Side-chain changes in a minibinder against a bacterial DUF7668 domain-containing protein

The target, a DUF7668 domain-containing protein: MIEIPVEKNEEEELPIPQVWRPIFKNIVRAFVDKDYKLSLGVDNVNPISDETAEQMQEYIEEYGEELIDLPEETWDTSVYIYYGDYWNVLIDLFSKDEGLSDLVLNAEVREKDNNYVVDIKLIYVP

The starting binder, 83 residues long: QTLEEVEQQGLDLMKEVRERLAREPDPYAEAIFEEFGRRSDRIVDAALASPDAKVRIAGKILRHHFDRLRDKTLGKVAARAAQ

Co-folded model of the target and the binder:
Amino acid sequence: MIEIPVEKNEEEELPIPQVWRPIFKNIVRAFVDKDYKLSLGVDNVNPISDETAEQMQEYIEEYGEELIDLPEETWDTSVYIYYGDYWNVLIDLFSKDEGLSDLVLNAEVREKDNNYVVDIKLIYVP
Amino acid sequence: QTLEEVEQQGLDLMKEVRERLAREPDPYAEAIFEEFGRRSDRIVDAALASPDAKVRIAGKILRHHFDRLRDKTLGKVAARAAQ
């Protein structure tokens, strides 16, 4: 099996590396359960502020569709790009009735102690 | 070109594309994306020429969002045509 590595490429958007995929699946699993604060914790993910959790809740509720677990199809279109100090990540979200939704999860990934740490930024429609 | 200008131009473009897609029948979707793609390319090309890294990144993000909307829309149009 060929794995997609993490690259520090400031010039191009790249497909999400395999090592990050379980982290994002776990984040979205929590959001499917309407836990926008990640109250039970998600490995490798920093706590989400009340302000950010409220913003994401409002966007998803106003969007009006039911989120589902990230399907493998998200890896065909979700991308990241290196910003010099961190990676900016755009994850395409899916809903039950639409499949691919208009919603995008934006997160930042940083290296820390030979590991990756994720900061959740927002969910929005571009 | 400033960061604010790139961001505003991108927001206007995406809004206008979505409004046109809502008004037009499926067979026009490809032509709509060709038309707005030229405008997207101009904004992106100007942003990528900037000495400011934030402006260049904003251009790349706009390109990504435009391409995503195009691929998603045309995929749905093709799926509906296959029904």

The site spans the target's strands, which present Val79, Ile81, Tyr83, Leu90, Asp92 and Tyr124, and loops bearing Glu13, Leu100, Asp102 and the terminal Pro126. The binder lays its third helix across this surface, while its first helix reaches Asp102 and Pro126. Every structure and binding outcome here comes from computation, not measurement. Each design alters the running best, initially the starting binder, and is compared with it.

With arginine 68 changed to tyrosine, the binder is predicted to bind far less avidly. In the third helix, Arg68 forms a salt bridge with target Asp92 and a hydrogen bond to the Ser101 backbone. The variant cannot be placed reliably, but losing a positive charge beside an aspartate is a likely cause.

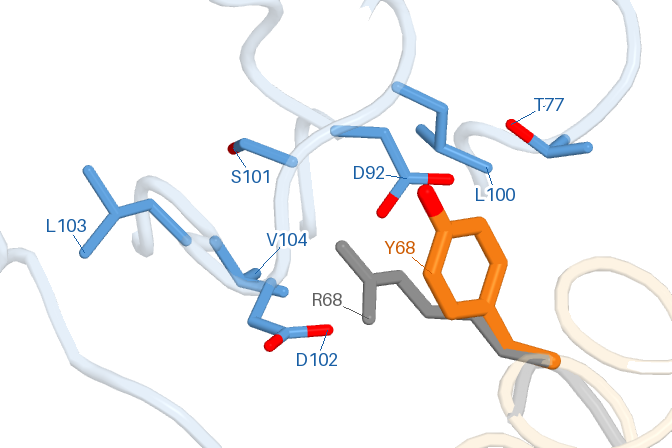
Arginine 68 (gray) to tyrosine (orange), laid onto the earlier pose, with target residues including Asp92 and Ser101 in blue. Here and below, any dashes link polar atoms that lie close in one sampled model; a bond that most other predictions lack is treated as absent in the text.

Changing histidine 64 to methionine loosens the predicted grip. Either side chain rests against target Val79 from the third helix, and binder Lys72 even gains a hydrogen bond, so the contacts leave the loss unexplained.

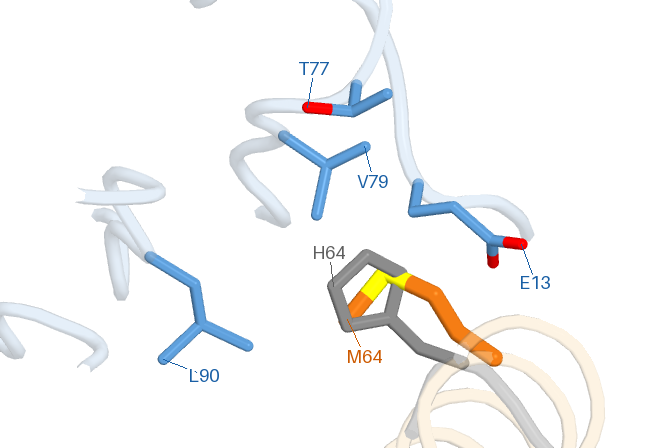
Histidine 64 to methionine, near target Val79 and Leu90.

The computed effect of arginine 18 to proline with lysine 72 to leucine is strongly detrimental, and no dependable pose emerges. Both original residues, in the first and third helices respectively, form salt bridges with target Asp102. Neither replacement is charged, and proline may also distort its helix, so either could be responsible.

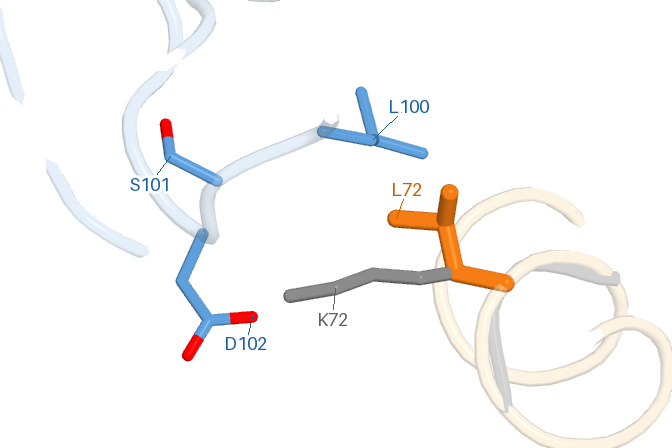
Lysine 72 to leucine, laid onto the earlier pose beside target Leu100 and Asp102.

With lysine 60 to asparagine and arginine 68 to histidine, the binder is expected to bind less avidly. Binder Asn60, in the third helix, keeps a hydrogen bond to the backbone of target Glu11 but loses the salt bridge. Binder His68 touches target Leu100 instead of pairing with Asp92. The lost charge pairs probably matter.

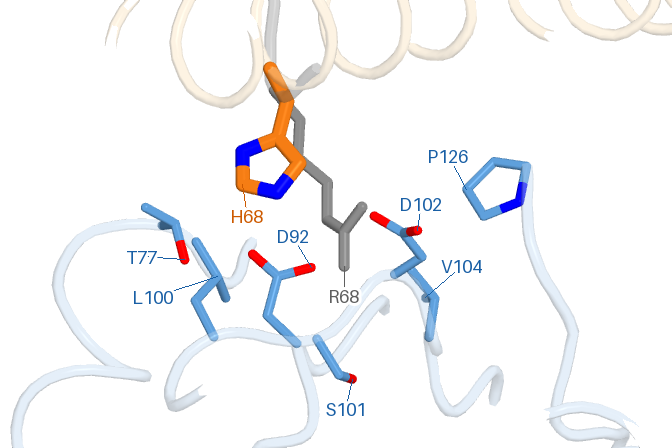
Arginine 68 to histidine, near target Asp92 and Leu100.

When histidine 65 changes to glutamate and lysine 72 to tyrosine, the modelled grip loosens sharply and the pose becomes uncertain. Binder His65, in the third helix, originally hydrogen-bonds to target Tyr124 and touches Pro126. Adding an acid there while removing a partner of target Asp102 plausibly suits this acidic surface poorly.

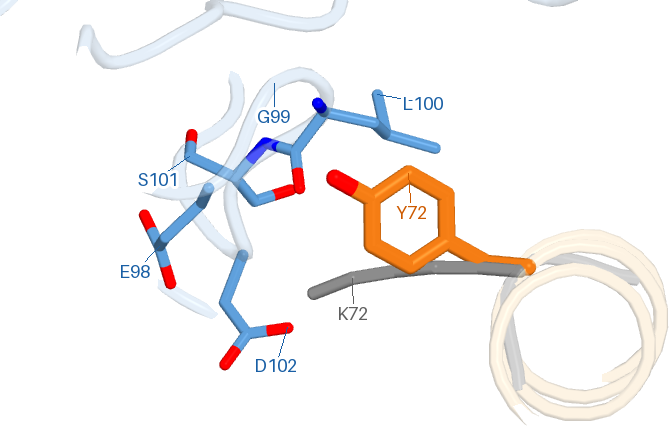
Lysine 72 to tyrosine, laid onto the earlier pose beside target Leu100 and Asp102.

The predicted effect of lysine 60 to arginine with arginine 68 to lysine is strongly favorable. Binder Arg60 keeps the interactions with target Glu11, adds a hydrogen bond to the Glu10 backbone and touches Glu12. Binder Lys68 releases the target's Ser101 backbone but still pairs with Asp92. Arginine's broad guanidinium group may fit the acidic loop better, although neither change is tested alone. This design becomes the running best.

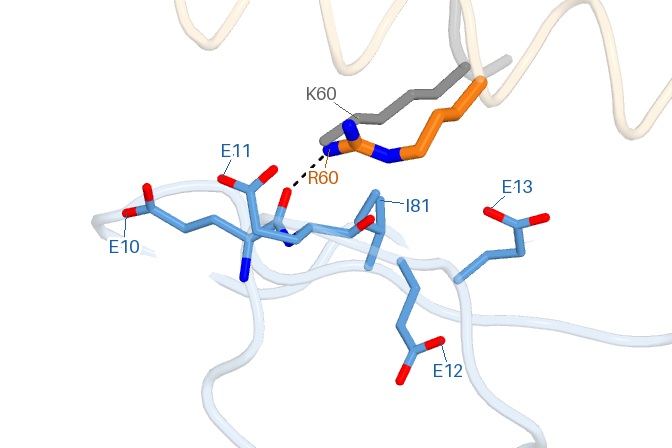
Lysine 60 to arginine, alongside target Glu10, Glu11, Glu12 and Glu13.

With isoleucine 57 to methionine and arginine 60 to asparagine, the binder is predicted to hold the target less avidly. Binder Met57, in the third helix, retains contact with target Ile81 and Tyr83 and reaches Asn88, but binder Asn60 leaves the glutamate loop for target Ile81. Binder Arg56 also loses its salt bridge to target Glu11. A new one between binder Arg63 and target Glu13 apparently cannot compensate.

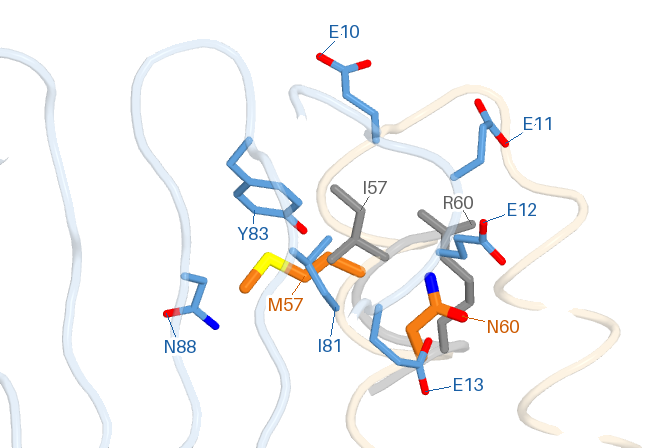
Isoleucine 57 to methionine and arginine 60 to asparagine, near target Glu11, Ile81 and Tyr83.

After alanine 53 to glycine and lysine 76 to glutamate, the computed grip neither tightens nor loosens appreciably, and the running best stays. Both lie in the third helix, where position 53 has no lasting contact and Lys76 only grazes target Glu98 and Leu100. Their peripheral placement may explain the tolerance, even though binder Arg60 loses a salt bridge.

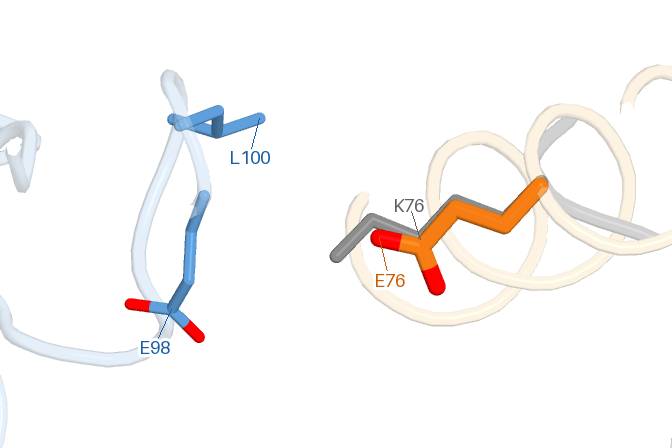
Lysine 76 to glutamate, near target Glu98 and Leu100.

The modelled effect of arginine 18 to lysine with lysine 68 to glutamate is severely detrimental, leaving no trustworthy pose. Binder Glu68 would face target Asp92 with a like charge, probably turning attraction into repulsion. Binder Lys18 stays positive but may not span target Asp102 and the Pro126 backbone as arginine does.

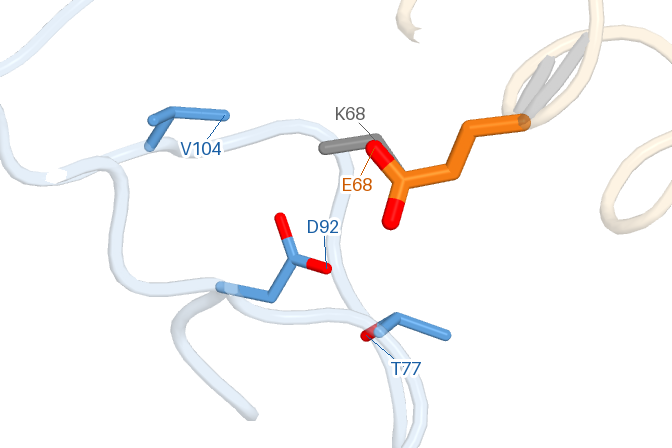
Lysine 68 to glutamate, laid onto the earlier pose beside target Asp92 and Val104.

With arginine 60 to alanine and lysine 72 to arginine, the binder is expected to bind much less avidly. Binder Arg72 keeps the salt bridge to target Asp102, adds one to Glu98 and hydrogen-bonds to Tyr63. Binder Ala60, however, merely brushes target Glu13. Giving up the glutamate loop seems to outweigh those gains.

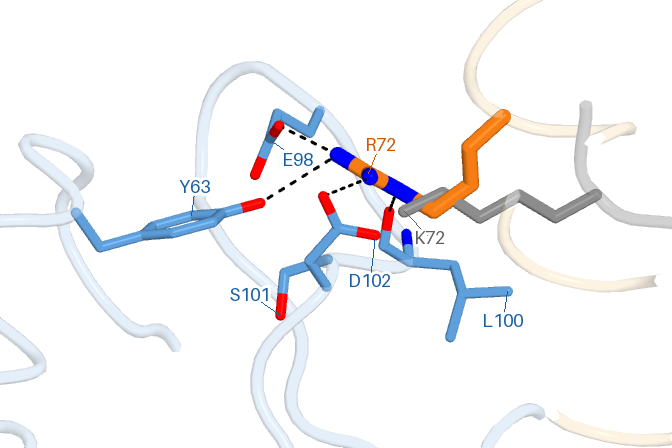
Lysine 72 to arginine, near target Tyr63, Glu98 and Asp102.

Changing isoleucine 57 to threonine loosens the predicted grip. Both residues meet target Ile81 and Tyr83, but the smaller, more polar threonine presumably covers this hydrophobic patch less well.

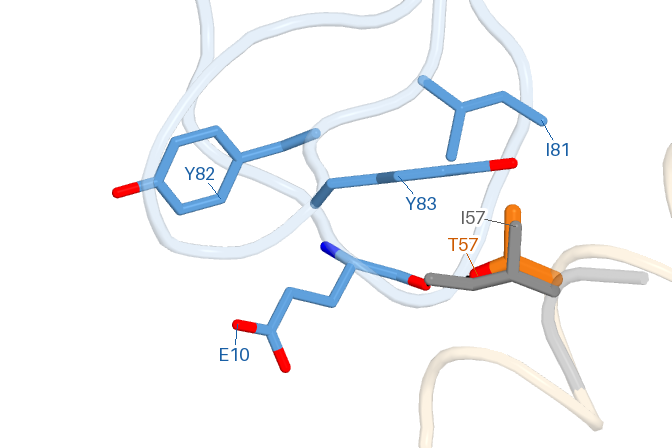
Isoleucine 57 to threonine, beside target Ile81 and Tyr83.

The computed effect of leucine 3 to proline is favorable, and the change joins the running best. Neither residue makes lasting contact with the target from the start of the first helix, so the contacts offer no explanation.

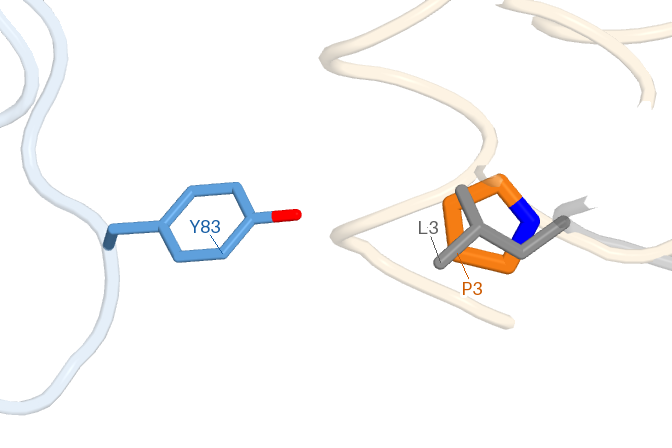
Leucine 3 to proline, shown with target Tyr83.

With arginine 56 to tyrosine and histidine 65 to valine, the binder is predicted to bind more avidly. Position 56 trades a salt bridge with target Glu11 for packing against Tyr83. Binder Val65 replaces the hydrogen bond to target Tyr124 with nonpolar contact and still meets Pro126. The pose shifts, bringing binder Glu7 against target Tyr124 and binder Ala53 against target Tyr83. Better coverage of these rings may explain the joint gain, and both changes are carried forward.

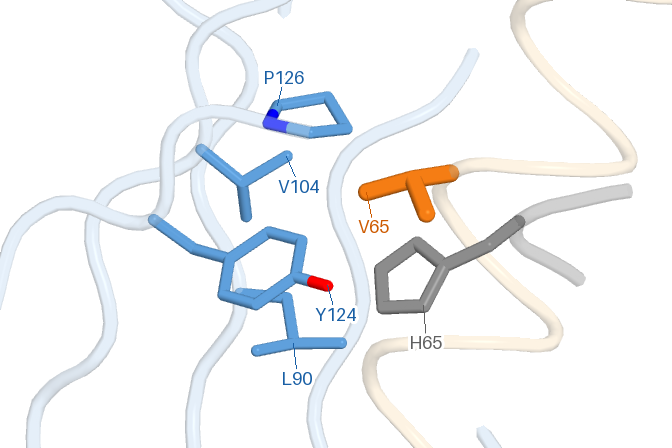
Histidine 65 to valine, near target Tyr124 and Pro126.

When tyrosine 56 changes to phenylalanine, the modelled grip loosens. The ring still meets target Tyr83 and now also Ile81, so lost packing is not an evident cause. The hydroxyl may simply suit the polar surroundings.

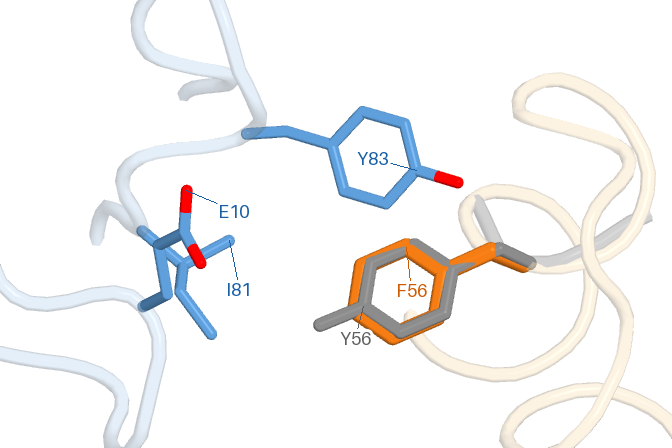
Tyrosine 56 to phenylalanine, near target Glu10, Ile81 and Tyr83.

The predicted effect of proline 51 to valine with lysine 72 to valine is strongly detrimental. Position 51, in a binder loop, only skims target Tyr83 either way. Binder Val72 still touches target Leu100 but forfeits the hydrogen bond to its backbone and the Asp102 salt bridge. That is the likelier cause, though removing proline could also unsettle the loop.

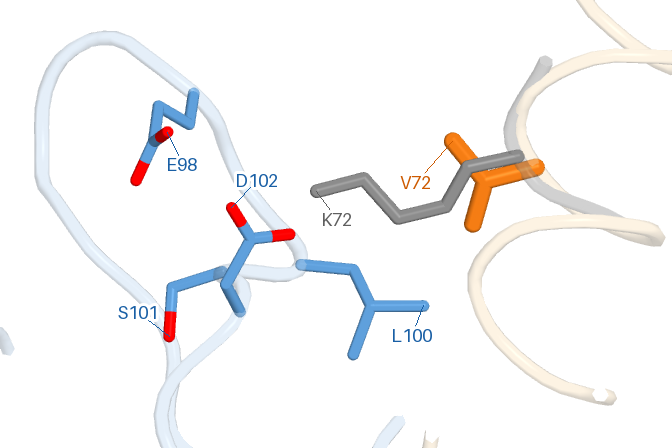
Lysine 72 to valine, beside target Leu100 and Asp102.

With isoleucine 57 changed to lysine, the binder is expected to bind far less avidly. The side chain leaves target Asn88 for Tyr83, Tyr86 and a salt bridge with Asp85. The binder shifts, and its Glu7 and Ala53 lose their contacts with the target's tyrosines. The new charge pair seems to come at the expense of the wider fit.

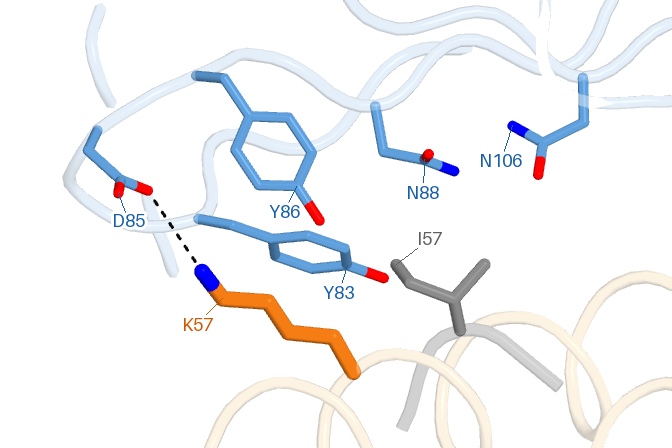
Isoleucine 57 to lysine, among target Tyr83, Asp85, Tyr86 and Asn88.

After arginine 18 to tyrosine and isoleucine 61 to phenylalanine, the computed grip loosens greatly. Binder Tyr18 touches target Val125 but loses the polar links to Asp102 and Pro126. In the third helix, Phe61 keeps target Asn106 and Tyr124 but loses Leu90. The missing charge, the bulkier ring or both could be responsible.

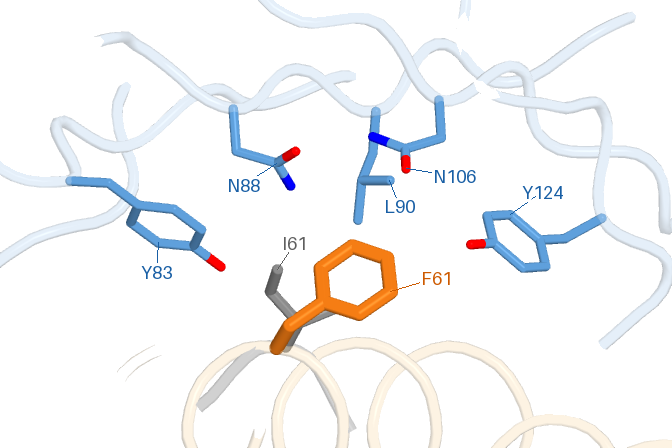
Isoleucine 61 to phenylalanine, with the earlier binder laid onto the new pose, near target Leu90, Asn106 and Tyr124.

The best design overall combines leucine 3 to proline, arginine 56 to tyrosine, lysine 60 to arginine, histidine 65 to valine and arginine 68 to lysine. It is predicted to bind far better than the start, through a confidently modelled interface.

Its sequence: QTPEEVEQQGLDLMKEVRERLAREPDPYAEAIFEEFGRRSDRIVDAALASPDAKVYIAGRILRHVFDKLRDKTLGKVAARAAQ

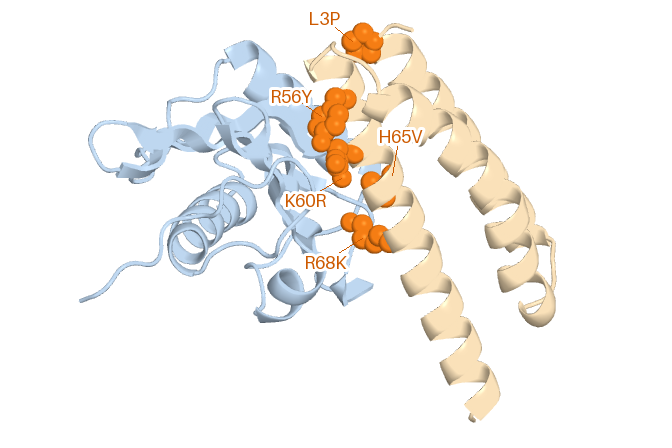
The final complex, with the target pale blue, the binder pale orange and side chains that differ from the start as orange spheres.

The predictions favor a binder that meets this target's acidic patches with well-placed positive charges: Arg18 and Lys72 at target Asp102, Lys68 at target Asp92, and Arg60 and Arg63 at the glutamate loop, where both finally pair with target Glu13. Over the strands they favor largely nonpolar packing, with binder Tyr56 on target Tyr83, binder Ile57 by target Asn88, and binder Ile61 and Val65 around target Tyr124. Histidine is preferred to methionine at binder position 64, where it ends up hydrogen-bonded to target Asp92.

They argue against removing the positive charge at binder positions 18, 60, 68 or 72, although most of that evidence comes from paired changes. They also disfavor threonine or lysine at 57 and phenylalanine at 56. Extra contacts alone do not ensure better predicted binding, especially when established ones are lost in exchange.